# Tuning a nanobody against a transglycosylase SLT domain protein

The surface this nanobody covers is made mostly of loops, with a short stretch of helix at one side. It offers tryptophan rings, aliphatic side chains, exposed backbone and some acidic groups. It belongs to a transglycosylase SLT domain-containing protein from a marine sediment metagenome.

Target sequence: MALGGTVSYTALGEIVAGYDWPTNEAFQVVDCESRWNPLAVSWAGSRGLMQLMPVHAWRFAARGWDYWTDVFVPERNVAIGYELWLEQGWIPWDCY

Starting nanobody (VHH): EVQLVESGGGLVQAGGSLRLSCVASGITLSLYTTAWYRQPPGNERDWVATIKDSDTVYADSVKGRFTVSRDNAKNTLYLQMNSLEPEDTATYYCWDKRRDIWGQGTLVTVSS

Folding the sequences together gives this model.
């Protein structure tokens, strides 16, 4: 049941902090990109906690996921964000 | 209107060099993340390189051979490709993150 309620920064923060990127940098990027809103959609079409663009849909597909729905699942969004960070560092995120 | 136009593709011998251009209109490339992608015949688009401000990052398969640069006065992104291999044969696209737009692509064919 979905309630219009408080987003738990502790739960979302634990997901982000679970990867070995610099935690303070990752927190700043997530805060700037989505304001910790896993349902965020920008004007340009970036989606989810780390504001991933549709060009990354193949990364979701390679894991058996669907970008258009799974980009809004915090664990899946951040997993793909980490994959992108391993590949390119913070360069893909304008907020860094 | 926002538009990206790639040029500079062509047929080149293995070991050769080409420089691709991506001219932008309607957006200012220096303000946003932009990237080069390529699509080999019969395959999915592969990431090549990304530039944001003065920072660049490259796919492992092209690192040391390809260089991205940007001329802000001309609003143009470049891809310098050296030591070309047949595996580099692809249509090359520039992509702008801000508008999620692609150019039409420019074909590079590397013969052995």
């Amino acid at each position: 049941m979905a309630l219009g309620g408080t987003v738990s920064y502790t739960a979302l923060g634990e997901i982000v902090a679970g990867y070995d990127w610099p935690t303070n940098e990752a927190f700043q990027v997530v805060d700037c990109e989505s304001r910790w809103n896993p349902l965020a959609v920008s004007w340009a079409g970036s989606r989810g906690l780390m504001q991933l663009m549709p060009v990354h849909a193949w990364r979701f597909a390679a894991r058996g996921w669907d970008y258009w729905t799974d980009v809004f699942v915090p664990e899946r969004n951040v997993a793909i964000g980490y994959e992108l960070w391993l590949e390119q560092g913070w360069i893909p995120w304008d907020c860094y | 209107e926002v538009q990206l136009v790639e040029s500079g593709g062509g047929l080149v011998q293995a070991g050769g060099s080409l420089r691709l251009s991506c001219v932008a209109s309607g957006i200012t490339l220096s303000l946003y993340t932009t990237a080069w992608y390529r699509q080999p015949p019969g395959n999915e688009r592969d990431w090549v390189a990304t530039i944001k401000d003065s920072d660049t990052v490259y796919a492992d398969s092209v690192k040391g051979r390809f260089t991205v640069s940007r001329d802000n006065a001309k609003n143009t992104l470049y891809l310098q490709m050296n030591s070309l291999e047949p595996e580099d044969t692809a249509t090359y696209y520039c992509w702008d993150k801000r508008r999620d737009i692609w150019g039409q692509g420019t074909l590079v064919t590397v013969s052995s």

All structures here are computed, and so is each verdict on whether a swap strengthens, weakens or maintains binding; nothing is measured. Numbering runs sequentially along each chain and follows no antibody scheme.

At the start, the binder's CDR2 sits against the target's Gln88 and Ile91, CDR1 reaches Asp94, and CDR3 extends across Trp43, Met53, Val55 and Asp94. Framework aromatics meet the target's Val55, Glu87 and Gln88. Every swap is in the binder, and each variant is built from and compared with the template, the best design so far.

## 1. T33I and R99N

T33I with R99N is predicted to improve binding, and this variant becomes the template. In CDR1, Thr33 hydrogen-bonds to the target's Asp94, whereas Ile33 lies against Pro92, Trp93 and Asp94. In CDR3, Asn99 keeps little of the arginine's contact with the target's Trp43. Broader nonpolar packing at position 33 plausibly outweighs the lost hydrogen bond, though the swaps are not tested separately.

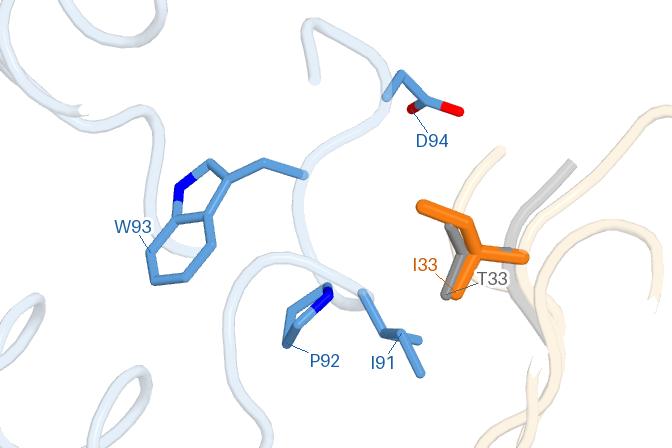
T33I beside target Ile91, Pro92, Trp93 and Asp94, with the old side chain gray, the new one orange and target residues blue. The close-ups each come from a single predicted structure, whose polar contacts are dashed; the description keeps to bonds found in a majority of the models.

## 2. T56P and R98E

With T56P and R98E, computed binding goes down, so the template stays. Position 56 in CDR2 only grazes the target's Ile91, as threonine or proline. In CDR3, Arg98 rests on the target's Trp43, while Glu98 puts a negative charge near the target's Asp94. Repulsion is a likely cost, and proline may also constrain CDR2.

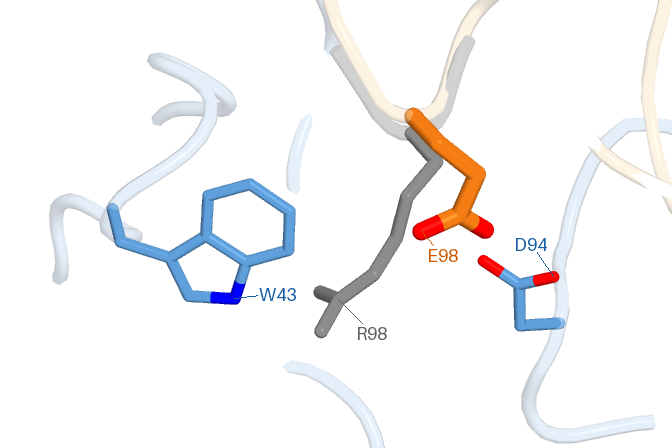
R98E with target Trp43 and Asp94.

## 3. T50S, T56I and R98K

The variant carrying T50S, T56I and R98K is far inferior by the score. Ser50 in CDR2 keeps the hydrogen bond to the target's Gln88 but, lacking threonine's methyl group, stops packing against Ile91. Ile56 remains marginal. Lys98 preserves the charge yet only brushes the target's Trp43 and Ala44. Thinner packing at both 50 and 98 could explain the drop.

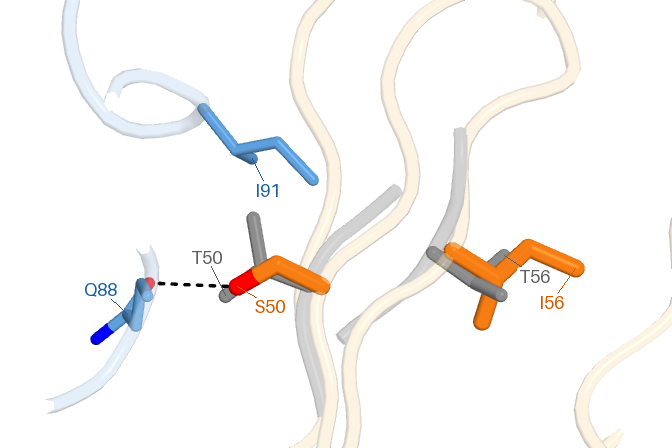
T50S and T56I near target Gln88 and Ile91.

## 4. I33T, S54D and N99R

Combining I33T, S54D and N99R is predicted to be harmful. Two of these swaps restore starting residues: Thr33 trades packing along the target's Pro92 to Asp94 for its old hydrogen bond, and Arg99 returns to the target's Trp43. Position 54 in CDR2 has no lasting contact either way. The result fits variant 1 without separating its swaps.

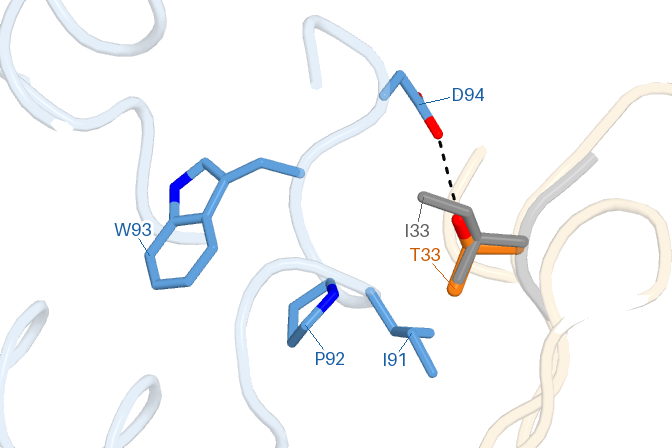
I33T with target Ile91, Pro92, Trp93 and Asp94.

## 5. T34M and D100N

Computed binding goes up with T34M and D100N, and both pass into the template. The contacts do not explain the gain. Position 34 in CDR1 stays off the target, Asn100 in CDR3 leans on the target's Met53 as aspartate does, and binder Arg98 loses its packing on Trp43. Removing a charge beside a nonpolar methionine may help, or Met34 may support the nanobody's own fold.

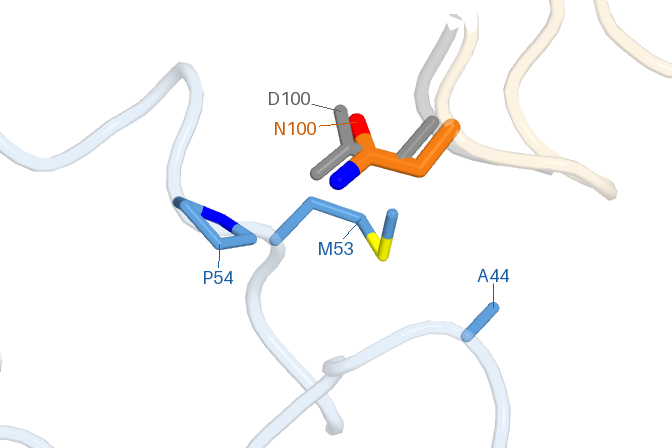
D100N beside target Ala44, Met53 and Pro54.

## 6. K52R and D55H

The CDR2 swaps K52R and D55H are predicted to impair binding. Lys52 lies against the target's Ile91 and hydrogen-bonds to the backbone of Trp93 and Tyr96. Arg52 keeps these contacts and adds Asp94. However, His55 largely gives up the aspartate's packing on Ile91, and binder Lys97 loses its bond to the target's Pro92 backbone. Extra contacts at one position need not improve the whole interface.

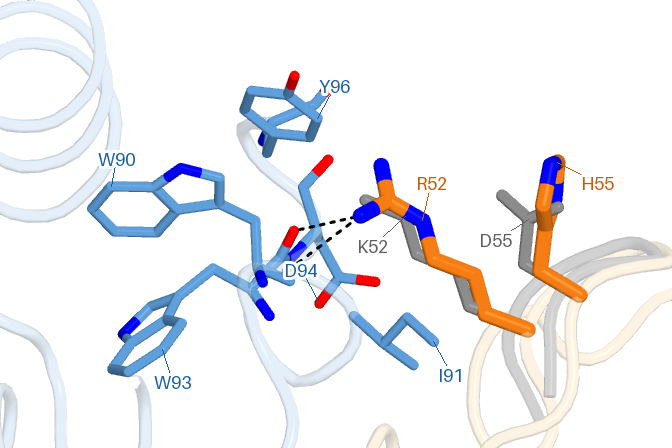
K52R and D55H among target Trp90, Ile91, Trp93, Asp94 and Tyr96.

## 7. I33H, R98Q and N100I

Together, I33H, R98Q and N100I are predicted to be very harmful. The variant cannot be placed on the target with confidence, so its contacts are unknown. It replaces the isoleucine on the target's Pro92 and Trp93 with a polar ring, removes a positive charge from CDR3, and changes the side chain facing Met53. Any of these could matter.

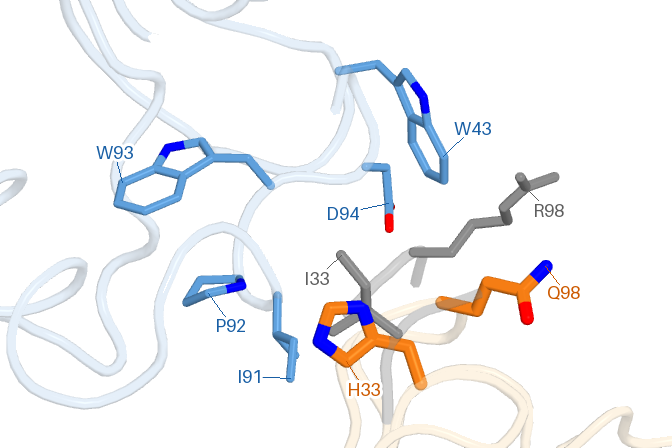
I33H and R98Q with target Trp43, Pro92, Trp93 and Asp94.

## 8. K52R, R98L and N99R

Computed binding falls steeply with K52R, R98L and N99R, and no reliable complex emerges. In the template, Lys52 bonds to the target's backbone, while Arg98 and Asn99 lightly touch Trp43. Arg52 and Arg99 each allow a defined complex in earlier variants, so suspicion falls on Leu98 or on the combination.

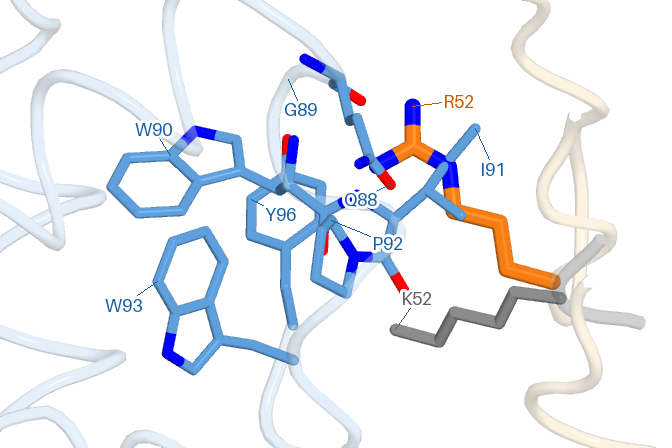
K52R overlaid on the template's pose, near target Trp90, Ile91, Trp93 and Tyr96.

## 9. Y32H, D53N and D55N

Y32H, D53N and D55N give a variant that is superior by the score, and it takes over as the template. His32 in CDR1 loses tyrosine's faint contact with the target's Asp94. In CDR2, position 53 stays clear of the target and Asn55 maintains the packing on Ile91.

Elsewhere, binder Arg98 gains a salt bridge to the target's Asp94, while Lys97 loses its bond to the Pro92 backbone. The new bridge may contribute, as may shedding negative charges near an acidic target, but no swap can be credited alone.

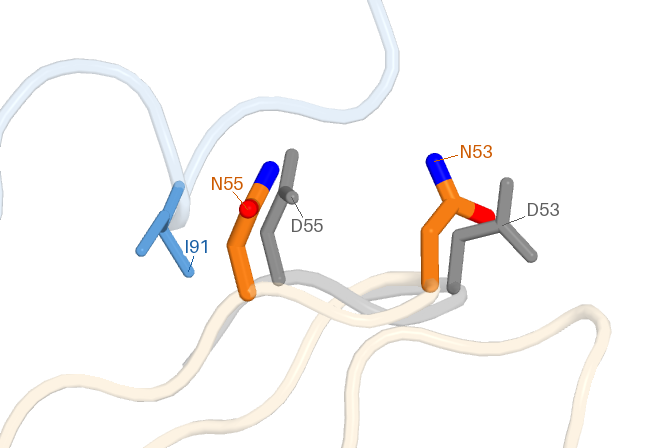
D55N and D53N with target Ile91.

## 10. I33L and N99Q

I33L paired with N99Q is predicted to impair binding severely. Leu33 touches only the target's Pro92, where isoleucine also covers Trp93 and Asp94. Gln99 loosens the packing on Trp43 that Asn99 makes in this template, and binder Arg98 loses its salt bridge. Backbone hydrogen bonds gained by binder Lys52 and Lys97 do not compensate. Leucine is as hydrophobic as isoleucine, so branching may matter here.

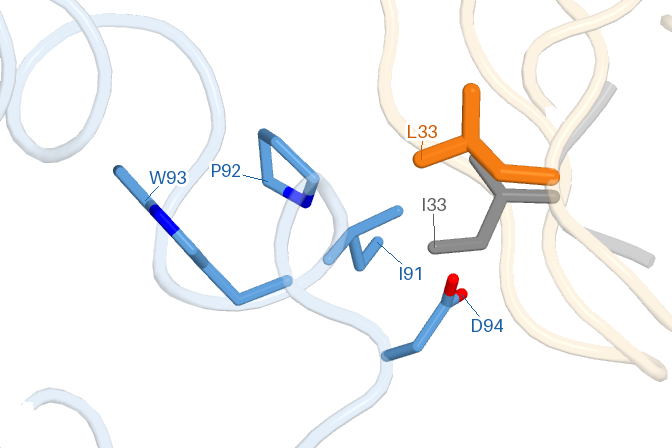
I33L beside target Ile91, Pro92, Trp93 and Asp94.

## 11. T50K and K52R

By the score, T50K with K52R is greatly inferior, and its placement on the target is uncertain. The template's Thr50 fits against the target's Gln88 and Ile91, and its Lys52 bonds to the backbone of Trp90, Trp93 and Tyr96. A long, charged lysine probably suits the threonine's site poorly, especially with a bulkier arginine nearby.

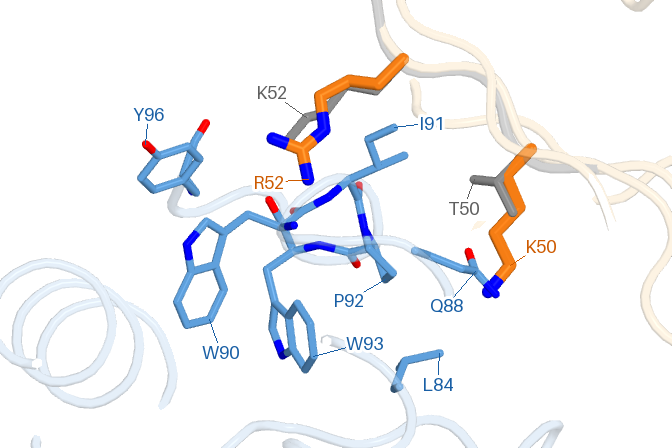
K52R and T50K overlaid on the template's pose, with target Gln88, Trp90, Ile91, Trp93 and Tyr96.

## 12. I33T, K52R and N55D

Introducing I33T, K52R and N55D sends computed binding far down. Thr33 again exchanges packing for a hydrogen bond to the target's Asp94. Arg52 reaches Asp94 but misses the Trp90 backbone, and Asp55 still lies on Ile91. In the binder's CDR3, Lys97 leaves the target's Met53 and Arg98 loses its salt bridge. Changes in CDR1 and CDR2 thus appear to unsettle CDR3 too.

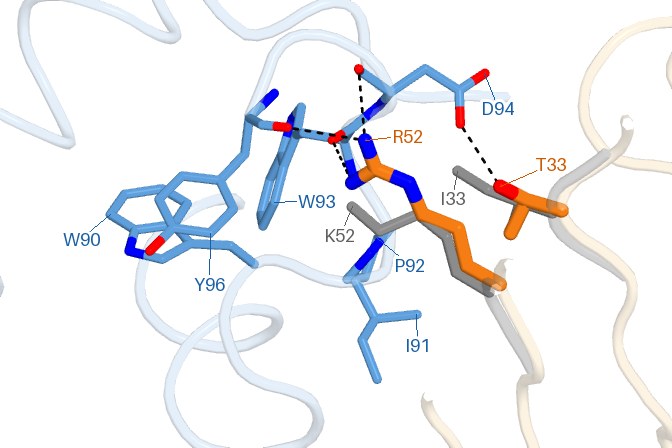
K52R and I33T among target Trp90, Ile91, Pro92, Trp93, Asp94 and Tyr96.

## 13. W95L and N99I

The CDR3 swaps W95L and N99I are predicted to do major harm to binding, and the model finds no dependable arrangement. In the template, Trp95 spans the target's Met53 and Val55, and Asn99 rests on Trp43. Leucine is probably too small to replace the broad indole ring, although Ile99 may share the blame.

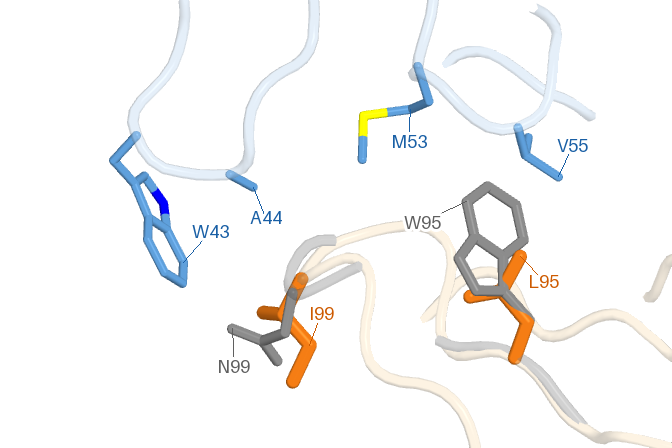
W95L and N99I overlaid on the template's pose, with target Trp43, Ala44, Met53 and Val55.

## 14. I33F and N99S

Computed binding drops sharply for I33F with N99S. Without a trustworthy complex, only the template offers clues. Phenylalanine may be too bulky for isoleucine's place against the target's Pro92, Trp93 and Asp94, and serine may be too short to pack on Trp43.

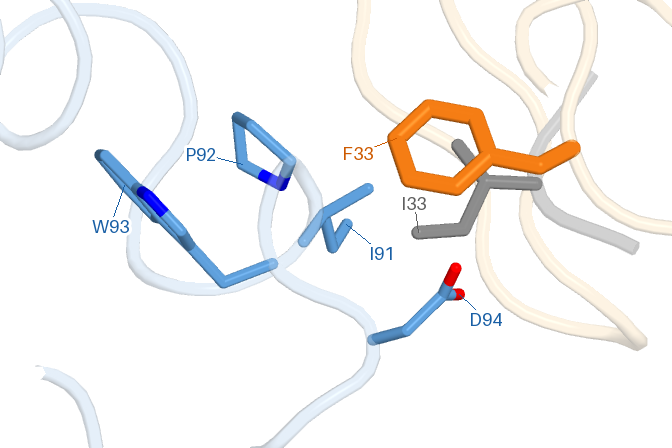
I33F with target Ile91, Pro92, Trp93 and Asp94.

## 15. N55G and N99Q

N55G plus N99Q is inferior by the score. With no side chain, Gly55 retains little contact with the target's Ile91, a plausible source of the loss. Gln99 packs on the target's Trp43 this time, and binder Lys52 and Lys97 gain backbone hydrogen bonds. Variant 10 shares N99Q and falls further, hinting that its Leu33 is costly.

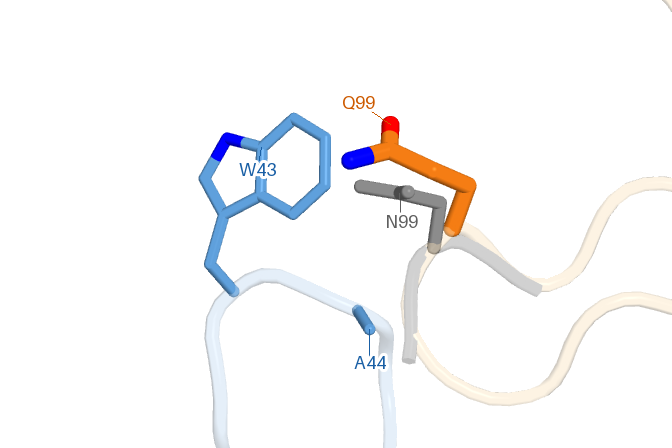
N99Q beside target Trp43 and Ala44.

## 16. K97I and N100L

Making the CDR3 swaps K97I and N100L is predicted to weaken binding greatly, leaving no well-defined complex. The template's Lys97 both packs against the target's Met53 and forms a salt bridge with Asp94. Isoleucine cannot supply that charge, and making position 100 greasier beside Met53 brings no rescue.

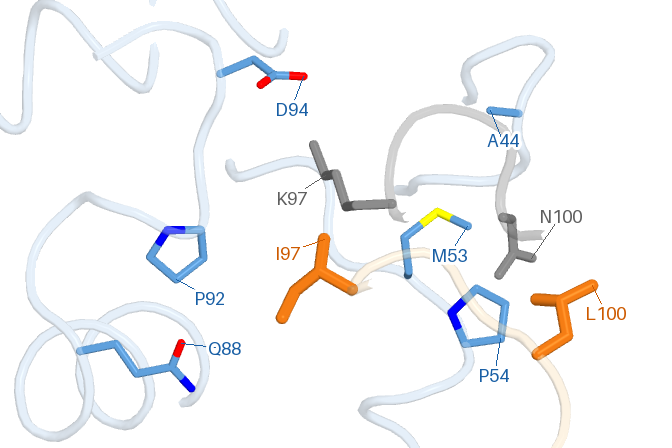
K97I and N100L near target Met53, Pro54, Pro92 and Asp94.

## 17. T56W and K97F

T56W with K97F proves far inferior by the score, and the binding geometry is unresolved. Tryptophan adds bulk where threonine only skims the target's Ile91, while phenylalanine removes the charge that pairs with Asp94. Read alongside variant 16, this suggests that a hydrophobic side chain cannot stand in for Lys97, though neither variant isolates it.

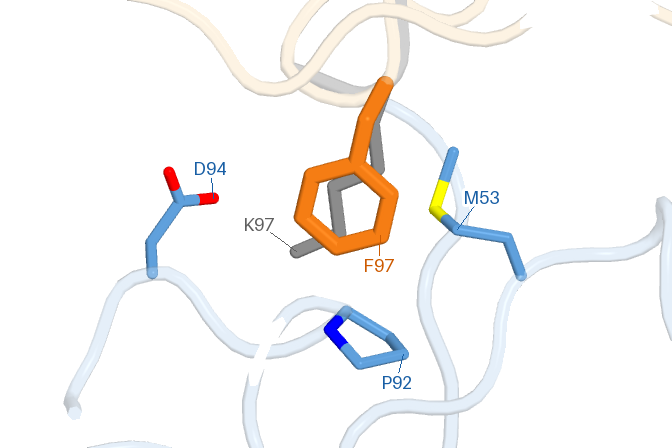
K97F overlaid on the template's pose, with target Met53, Pro92 and Asp94.

## 18. I33L and R98L

For I33L with R98L, computed binding goes down by a wide margin. Leu33 shifts toward the target's Ile91 and Pro92, leaving Trp93 and Asp94. Leu98 forfeits the salt bridge and merely brushes Trp43 and Ala44. Binder Thr50 and Asn99 also lose their packing on the target's Ile91 and Trp43, respectively. As in variant 10, backbone bonds gained by Lys52 and Lys97 seem a poor exchange.

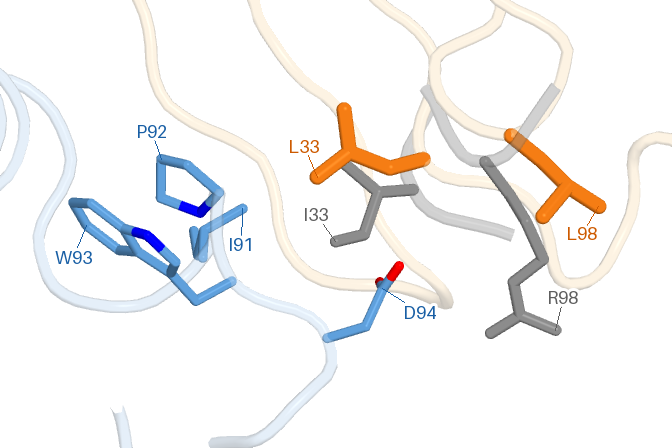
I33L and R98L with target Ile91, Pro92, Trp93 and Asp94.

## The final design and what the target wants

Variant 9 is the best design overall. It carries Y32H, T33I, T34M, D53N, D55N, R99N and D100N, is far superior to the start by the score, and has a confidently modelled interface.

Final sequence: EVQLVESGGGLVQAGGSLRLSCVASGITLSLHIMAWYRQPPGNERDWVATIKNSNTVYADSVKGRFTVSRDNAKNTLYLQMNSLEPEDTATYYCWDKRNNIWGQGTLVTVSS

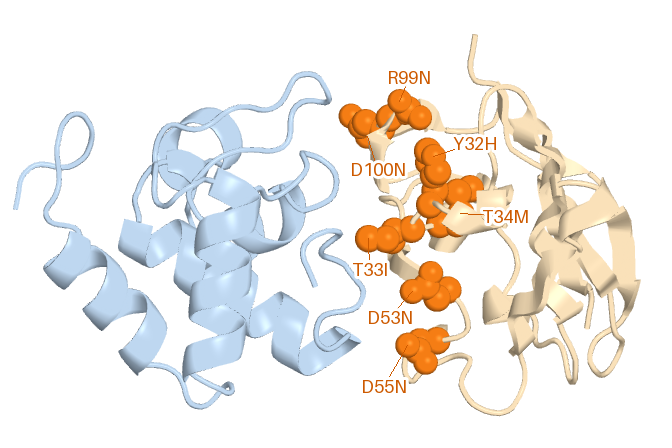
The whole final complex, with the target pale blue, the binder pale orange and side chains that differ from the start as orange spheres.

Because the swaps come in groups, these preferences are inferences. Along the target's Trp90 to Tyr96 loop, the predictions favor isoleucine at binder position 33, covering Pro92, Trp93 and Asp94, and lysine at 52, bonding to the backbone. Around the target's Gln88 and Ile91, they favor compact side chains: Thr50, which both hydrogen-bonds and packs, supported by Asn55 and Val57.

The target's Asp94 is best met by positive charge from binder Lys97 and Arg98. Its Met53 and Val55 suit the broad ring of Trp95, while neutral Asn99 and Asn100 rest on the target's Trp43 and Met53. Binder framework residues Tyr37 and Trp102 on Val55, and Trp47 on Glu87 and Gln88, complete the interface but remain untested.

The predictions argue against an acidic residue at 98, hydrophobic replacements at 97, 98 or 100, and a smaller side chain at 95. They also disfavor seemingly conservative swaps, as every variant with I33L, T50S, K52R or R98K scores below its template. What they favor is closely fitted packing, positive charge beside the target's Asp94, and fewer acidic residues in the binder's loops.